# Mutating a nanobody against an Enterobacteriaceae cytoplasmic protein

The nanobody covers a broad surface of its target, a cytoplasmic protein from Enterobacteriaceae. The patch takes in a short helix near the N-terminus, the face of several strands, an adjoining loop and the edge of a later helix.

Target sequence: MLAKYINMALLDSEPSATCQSETERDELSEVVKITSTWTFPDGVVIQCIREDELFQESVNQCPECWINWTVIESAGFPVLPRQKNFFNFCQQRFWLRKNIEIYHDT

Starting nanobody: QVQLVETGGGLVQAGGSLRLSCATSGFNFNANPLGWYRQAPGKERELVASIYPDGVTIYADSVKGRFTISRDNAKNTISLEMNSLKPDDTAVYYCNIIGGFFLGGDNWGQGTQVTVSS

Structure prediction before any mutation:
Amino acid sequence: MLAKYINMALLDSEPSATCQSETERDELSEVVKITSTWTFPDGVVIQCIREDELFQESVNQCPECWINWTVIESAGFPVLPRQKNFFNFCQQRFWLRKNIEIYHDT
Amino acid sequence: QVQLVETGGGLVQAGGSLRLSCATSGFNFNANPLGWYRQAPGKERELVASIYPDGVTIYADSVKGRFTISRDNAKNTISLEMNSLKPDDTAVYYCNIIGGFFLGGDNWGQGTQVTVSS
Repeated sequence: MLAKYINMALLDSEPSATCQSETERDELSEVVKITSTWTFPDGVVIQCIREDELFQESVNQCPECWINWTVIESAGFPVLPRQKNFFNFCQQRFWLRKNIEIYHDT
Repeated sequence: QVQLVETGGGLVQAGGSLRLSCATSGFNFNANPLGWYRQAPGKERELVASIYPDGVTIYADSVKGRFTISRDNAKNTISLEMNSLKPDDTAVYYCNIIGGFFLGGDNWGQGTQVTVSS
């Protein structure tokens, strides 16, 4: 389940996964692109590409940010969905909570 | 649980310096970009400086050349070194994960008050 791997990538304070990150900033652009790749001990590899807007006028509850998560290597596990897009961090938050809560309730 | 604790604020005269610190826990520090924000009375909270996992730093124009953000991966802390302080820098300063709303909308700490007198 992709949501489980995303949650581990972002929230595990003592992570077992390795992370490689590259940040790209065009001096003419107000957008920062960060590409992060996590390799998990089970062989699963996921990648996040997100585009942060520099210095938004306010830090509102749902800042605009384009976020893509892609399964690069499933290592024979059913890691689904294979790709997920979000258009702000609130969409990501609600989707992660929903997917985690569903499994906890079952 | 995500926790963010800001320290180092105080009263300083214009032209002075302060160093803020942010202790973090409950998330993957090395995988997340982090930033310092500030909120002056009657204004909205604004991003002042950010630091990305690969070390890239980004500053608001109003503080560029005066403020320096840094991160200490061994201590899971970020710092903001503030030089040449101006009265307009007076605010409560907060640290947070850039995009830190992803598992909770209330990750904000108490902040630390910075007051710059003329």

Numbering runs sequentially along each chain, with no antibody scheme. Every structure and binding effect described here is a computational prediction, not a measurement.

At the start, the binder's CDR1 lies along target A9, L10 and L11, while CDR2 covers target T23, V32 and I34. CDR3 reaches target L10, L11 and R50, and the framework meets target F55, S58 and V59. Each variant is compared with the reference, the best design so far, which is initially this one.

## D54->Y

Once D54->Y is introduced, the predicted interaction with the target weakens. In CDR2, D54 rests against target E22 and T23 and hydrogen-bonds to T23, including its backbone. The tyrosine trades these for contact and a backbone hydrogen bond at target S21, while binder F27 loses target L11. A short carboxylate seems better suited to this polar site than a large ring. The mutation is dropped.

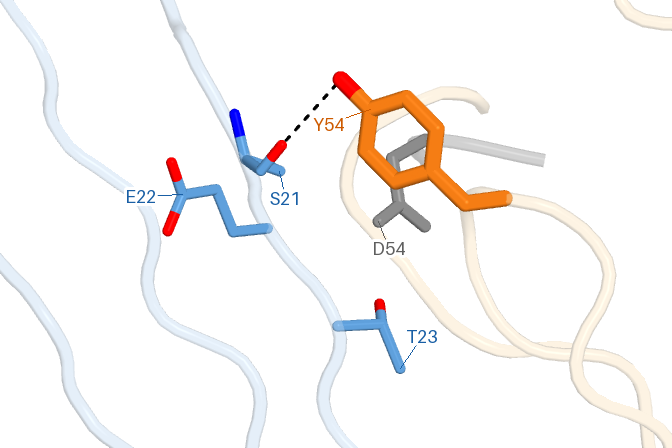
D54->Y beside target S21, E22 and T23, with the old side chain gray, the new one orange and target residues blue. Here and below, any dashes link polar atoms that lie close in one sampled model; the discussion ignores those that don't recur across predictions.

## P53->L + Y59->F + L103->W + G104->S

My read on these mutations is a probable gain in predicted affinity. In CDR3, L103 only brushes target R93, whereas W103 hydrogen-bonds to target N7 and lies against target R97 and I100. An indole offers both a donor and a broad nonpolar face, which may help.

In CDR2, position 53 moves from target I34 to S21, and Y52 loses its hydrogen bond to target D52. Binder F59 and S104 make little or no contact. No single mutation can take the credit, and all four enter the reference.

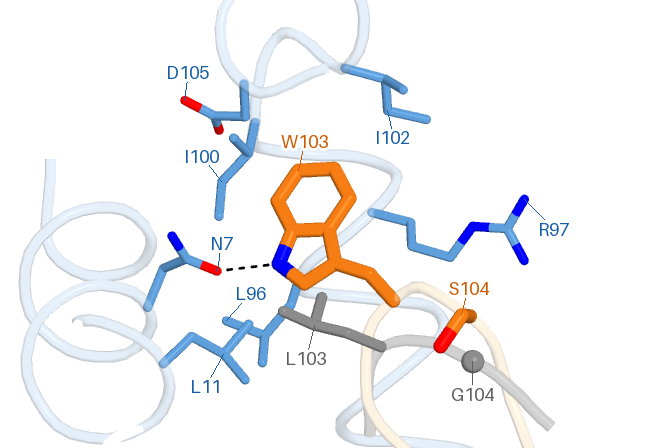
L103->W and G104->S, with target residues including N7, R97 and I100.

## V56->N

Relative to the reference, V56->N makes the modelled interaction much weaker. The CDR2 valine sits against target T23, but the asparagine merely grazes target R25. Across the interface, binder F27 loses target L11 and N28 loses its hydrogen bonds to target A9 and L10. A small nonpolar cover for T23 may help seat the whole binder, so V56 stays.

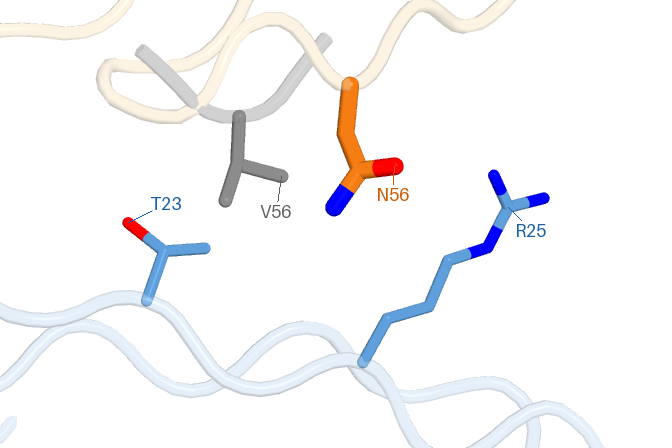
V56->N near target T23 and R25.

## F27->H

Carrying F27->H, the binder is expected to attach far less firmly. The CDR1 phenylalanine leans on target L11, a natural hydrophobic pairing. The more polar histidine instead makes a backbone hydrogen bond with target D12. The pose shifts, and binder N28 loses its bonds to target A9 and L10. The ring on L11 probably holds CDR1 in register, and F27 is kept.

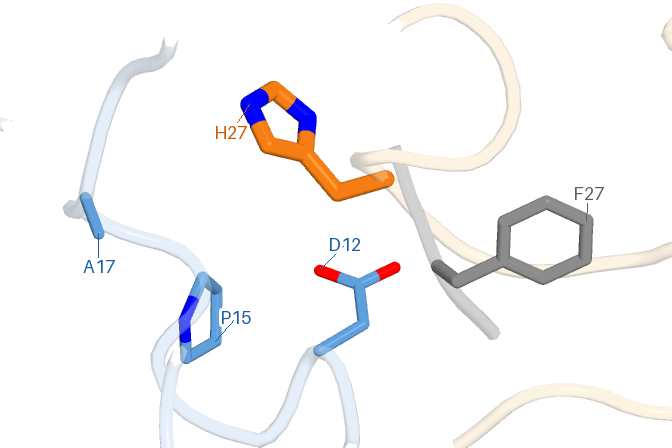
F27->H near target D12, P15 and A17, with the old binder laid onto the new pose.

## N28->F

The computed interaction between the target and the N28->F variant suffers badly. In CDR1, N28 hydrogen-bonds to the backbone of target A9, pairs main chain to main chain with L10, and touches L10 and P15. Phenylalanine has no side-chain donor and is left against target D12. Binder F27, N32 and F102 also lose contacts with the helix, suggesting that the amide organizes this region. N28 remains.

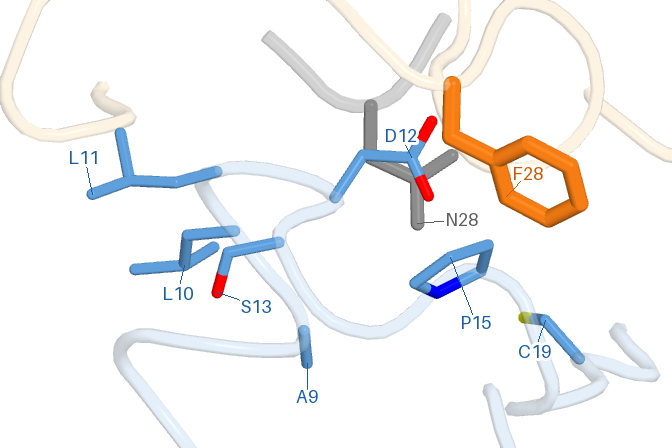
N28->F with target residues including A9, L10, D12 and P15.

## N32->D + Y52->F + F59->W + G99->T

Once these mutations are introduced, predicted binding weakens sharply, and the binder cannot be placed reliably. In the reference, N32 of CDR1 hydrogen-bonds to the backbone of target L10, and Y52 of CDR2 covers target T23, V32 and I34. Binder F59 and G99 are peripheral. Aspartate lacks the amide donor, one possible cause, but the effects cannot be separated. None is kept.

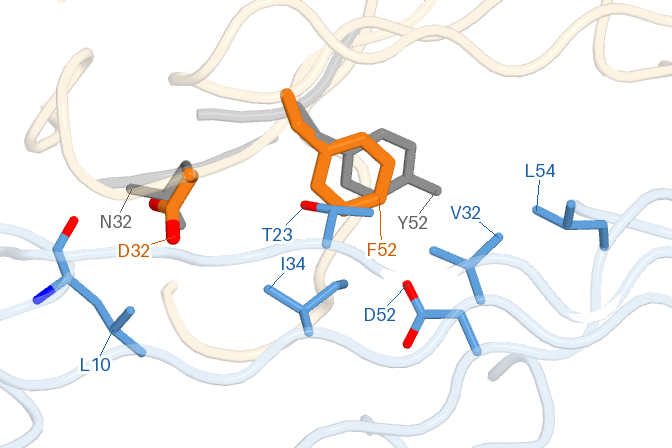
Y52->F and N32->D laid onto the earlier pose, with target residues including L10, T23, V32 and I34.

## A31->G

My read on A31->G is that computed affinity probably rises. The CDR1 alanine presses on target W38, while glycine only skims target A9, L10 and W38. Binder F101 loses target P63, and W103 loses its bond to target N7, so the contacts do not explain the gain. Removing the methyl may relieve crowding or free the loop's backbone. G31 joins the reference.

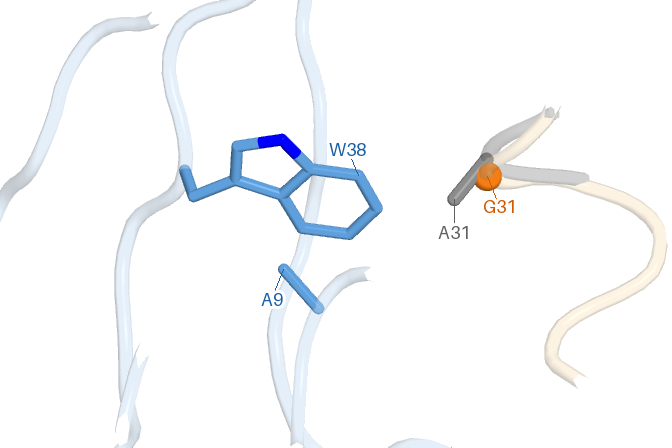
A31->G beside target A9 and W38.

## G26->N + N28->G + L53->Y + F101->Y

Relative to the new reference, this set makes the predicted interaction much weaker, with no dependable placement. It removes the N28 amide that bonds to target A9 and enlarges L53, which sits on target S21. Binder G26 and F101 had little or no contact. Losing the amide is a plausible but unisolated cause, and the set is discarded.

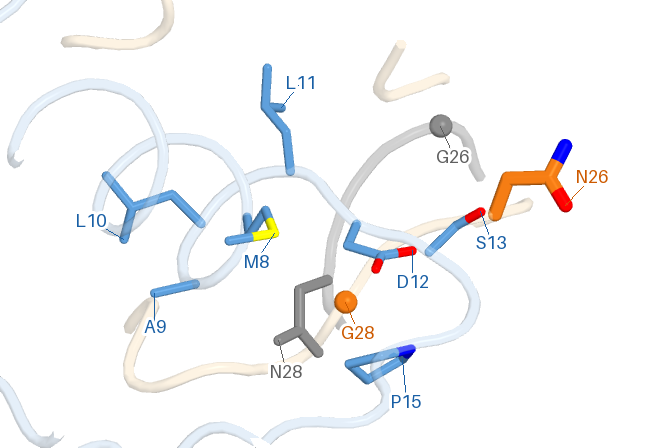
N28->G and G26->N laid onto the earlier pose, with target residues including A9, L10, L11 and P15.

## N28->V

Carrying N28->V, the binder is predicted to attach much less firmly. Valine gives up the hydrogen bonds to target A9 and L10 and only just reaches L11. A small nonpolar residue thus fares poorly here, as the large one did, which points to asparagine's polar group and shape rather than size alone. The reference stands.

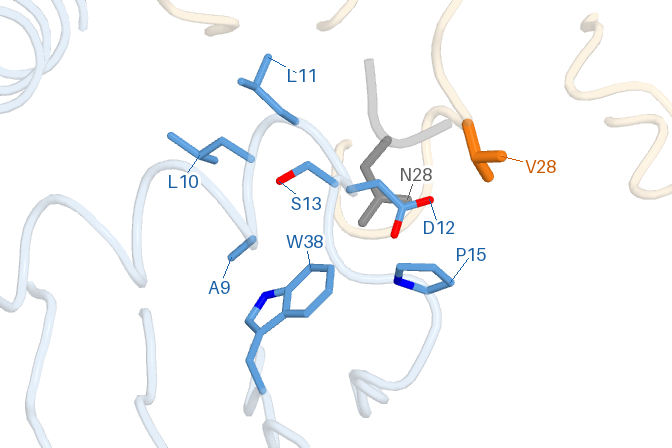
N28->V with target residues including A9, L10, L11 and P15.

## F27->I + N32->G + Y52->N + F102->I

The modelled interaction between the target and this variant suffers heavily, and its position is uncertain. Three established contacts are disturbed at once: F27 on target L11, N32 on target L10, and Y52 on target T23, V32 and I34. The smaller replacements probably cannot fill those roles. Binder F102 had only slight contact with target R93. Nothing carries forward.

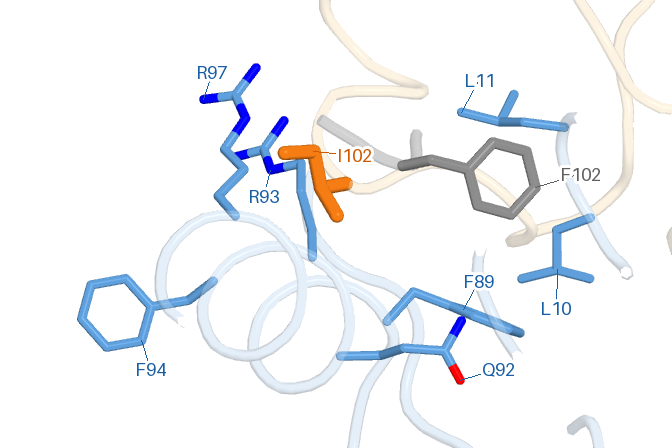
F102->I laid onto the earlier pose, with target residues including L11, F89 and R93.

## N28->F + Y52->L + F102->E + W103->H

Once these mutations are introduced, the computed interaction weakens greatly. The binder adopts a different pose, in which F28 keeps the main-chain bond to target L10 and touches C19 and W38, but lacks the bond to A9. Binder L52 leaves the tyrosine's patch for target D52 and P63. Binder E102 makes backbone hydrogen bonds with target N7 and R97, while H103 gives up the tryptophan's contact with target L11. The new contacts apparently cannot repay the lost ones, and the variant is set aside.

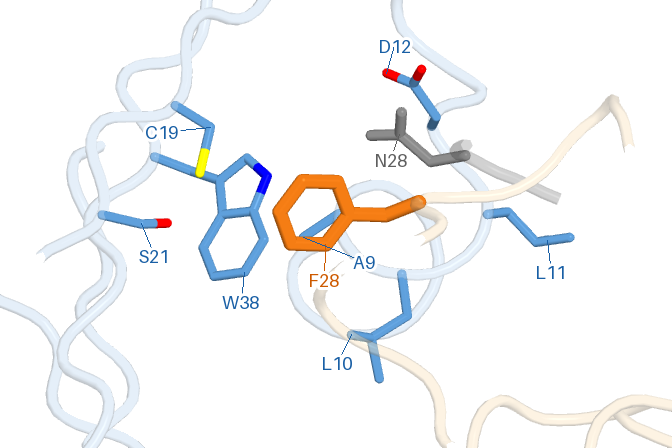
N28->F with target residues including L10, C19 and W38.

## N28->M + D54->L + G99->V + F101->R

My read on this combination is probably a large loss in predicted affinity, with no trustworthy bound arrangement. Nonpolar side chains replace both N28, bonded to target A9, and D54, bonded to target T23. Binder G99 and F101 had contributed little contact. The result agrees with the single mutations at 28 and 54, though it isolates neither. The reference is unchanged.

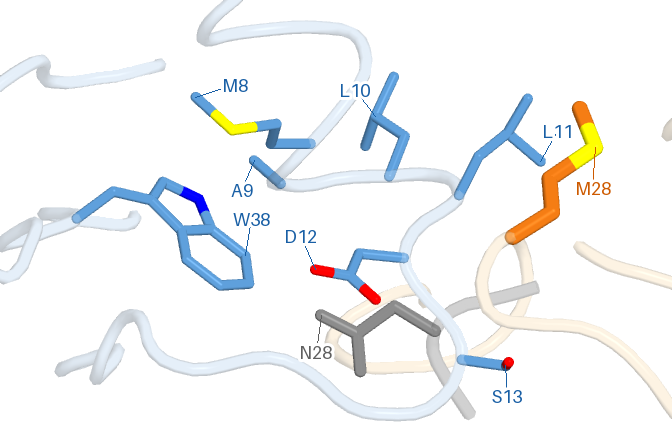
N28->M laid onto the earlier pose, with target residues including A9, L10 and W38.

## G31->D

Relative to the reference, G31->D makes the predicted interaction far weaker, and the model finds no convincing placement. G31 lies close to target A9, L10 and W38, largely nonpolar surroundings for a carboxylate. Since even alanine trails glycine, limited room or backbone strain may matter along with charge. G31 stays.

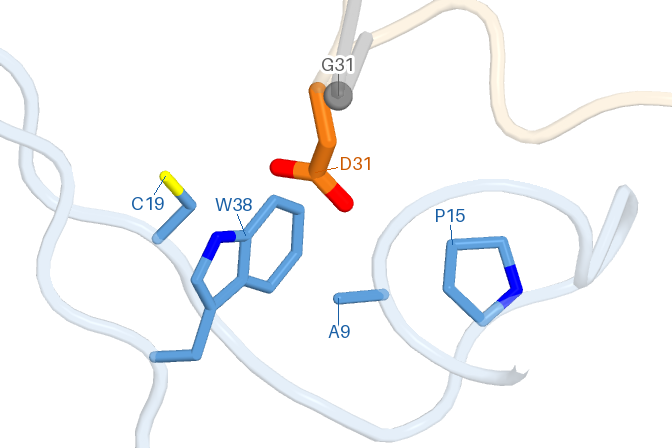
G31->D laid onto the earlier pose, near target A9, P15, C19 and W38.

## G31->S + L53->P + D54->N + F59->Y

Carrying these mutations, the binder is expected to attach far less firmly. Positions 53 and 59 revert to their starting residues, with P53 back on target I34. Binder N54 still touches target T23 but loses the hydrogen bonds, and S31 brushes the target's strands. The pose shifts, detaching binder F27 from target L11 and breaking N28's bonds to the helix. Even conservative changes at 31 and 54 may be costly, but blame cannot be assigned. All four are dropped.

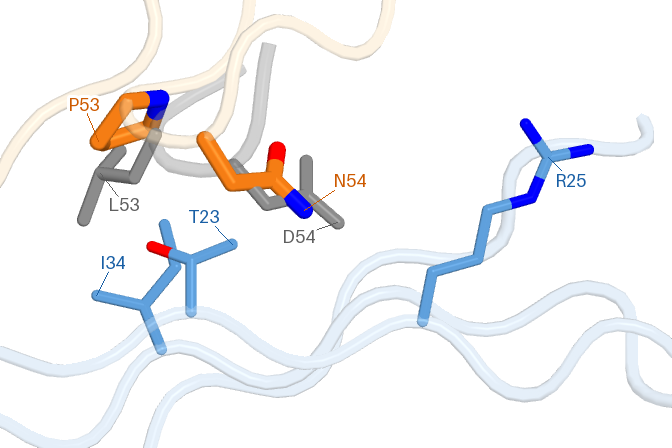
D54->N and L53->P near target T23, R25 and I34, with the old binder laid onto the new pose.

## F27->L + L53->F + G99->M + W103->Y

The predicted interaction between the target and this variant suffers severely, leaving the binding mode unresolved. F27 and W103 both lie on target L11 in the reference, and both shrink. Bulk is added at L53, against target S21, and at G99, near target R50 and F89. Lost coverage or crowding could be responsible. The set is not kept.

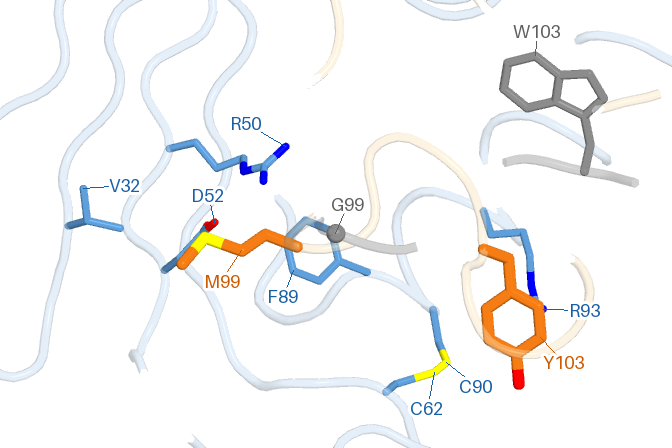
W103->Y and G99->M laid onto the earlier pose, with target residues including R50, F89 and R93.

## F102->I

Once F102->I is introduced alone, the predicted interaction persists essentially unaltered. The CDR3 phenylalanine only grazes target R93, and isoleucine similarly skims target F89 and R93. This position appears not to need a ring, so the earlier loss involving F102->I probably arose from the accompanying mutations. The reference keeps F102.

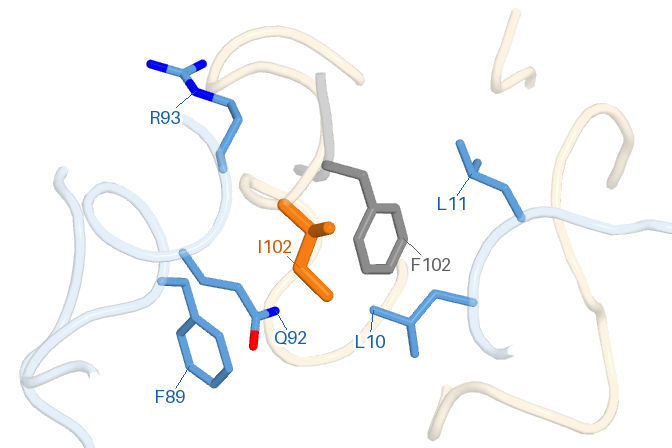
F102->I with target residues including F89, Q92 and R93.

## What this target wants from a binder

The best design carries A31->G + P53->L + Y59->F + L103->W + G104->S. Its modelled interface is confident, and it is predicted to bind far better than the starting nanobody.

Final nanobody: QVQLVETGGGLVQAGGSLRLSCATSGFNFNGNPLGWYRQAPGKERELVASIYLDGVTIFADSVKGRFTISRDNAKNTISLEMNSLKPDDTAVYYCNIIGGFFWSGDNWGQGTQVTVSS

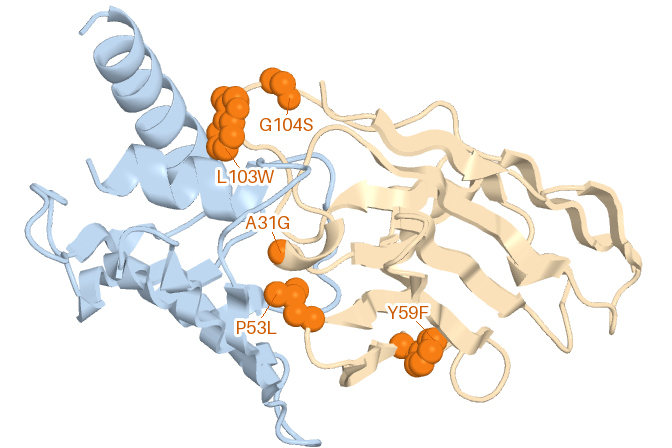
The final complex, with the target pale blue, the binder pale orange and side chains that differ from the start as orange spheres.

At the target's N-terminal helix, the predictions favor a hydrophobic ring at binder position 27 on L11, asparagine at 28 for the backbone of A9 and L10, and glycine at 31 near W38. Binder N32 and W103 also engage this helix, though neither is tested alone.

On the strands, they favor aspartate at binder position 54 to hydrogen-bond with target T23 and a compact nonpolar residue at 56 to cover it. Binder Y52 spans target T23, V32 and I34, but is changed only in combinations. Binder Y37, R45, L47, I58 and A60 cover the target's loop around F55 and V59, and I98 bonds to target R50; all remain untested.

The predictions disfavor histidine at binder position 27, nonpolar replacements at 28, aspartate at 31, tyrosine at 54 and asparagine at 56. Position 102 tolerates isoleucine. Above all, they favor keeping CDR1 in register on the helix, since its contacts recur among those lost in weaker variants, even when the mutation lies in CDR2.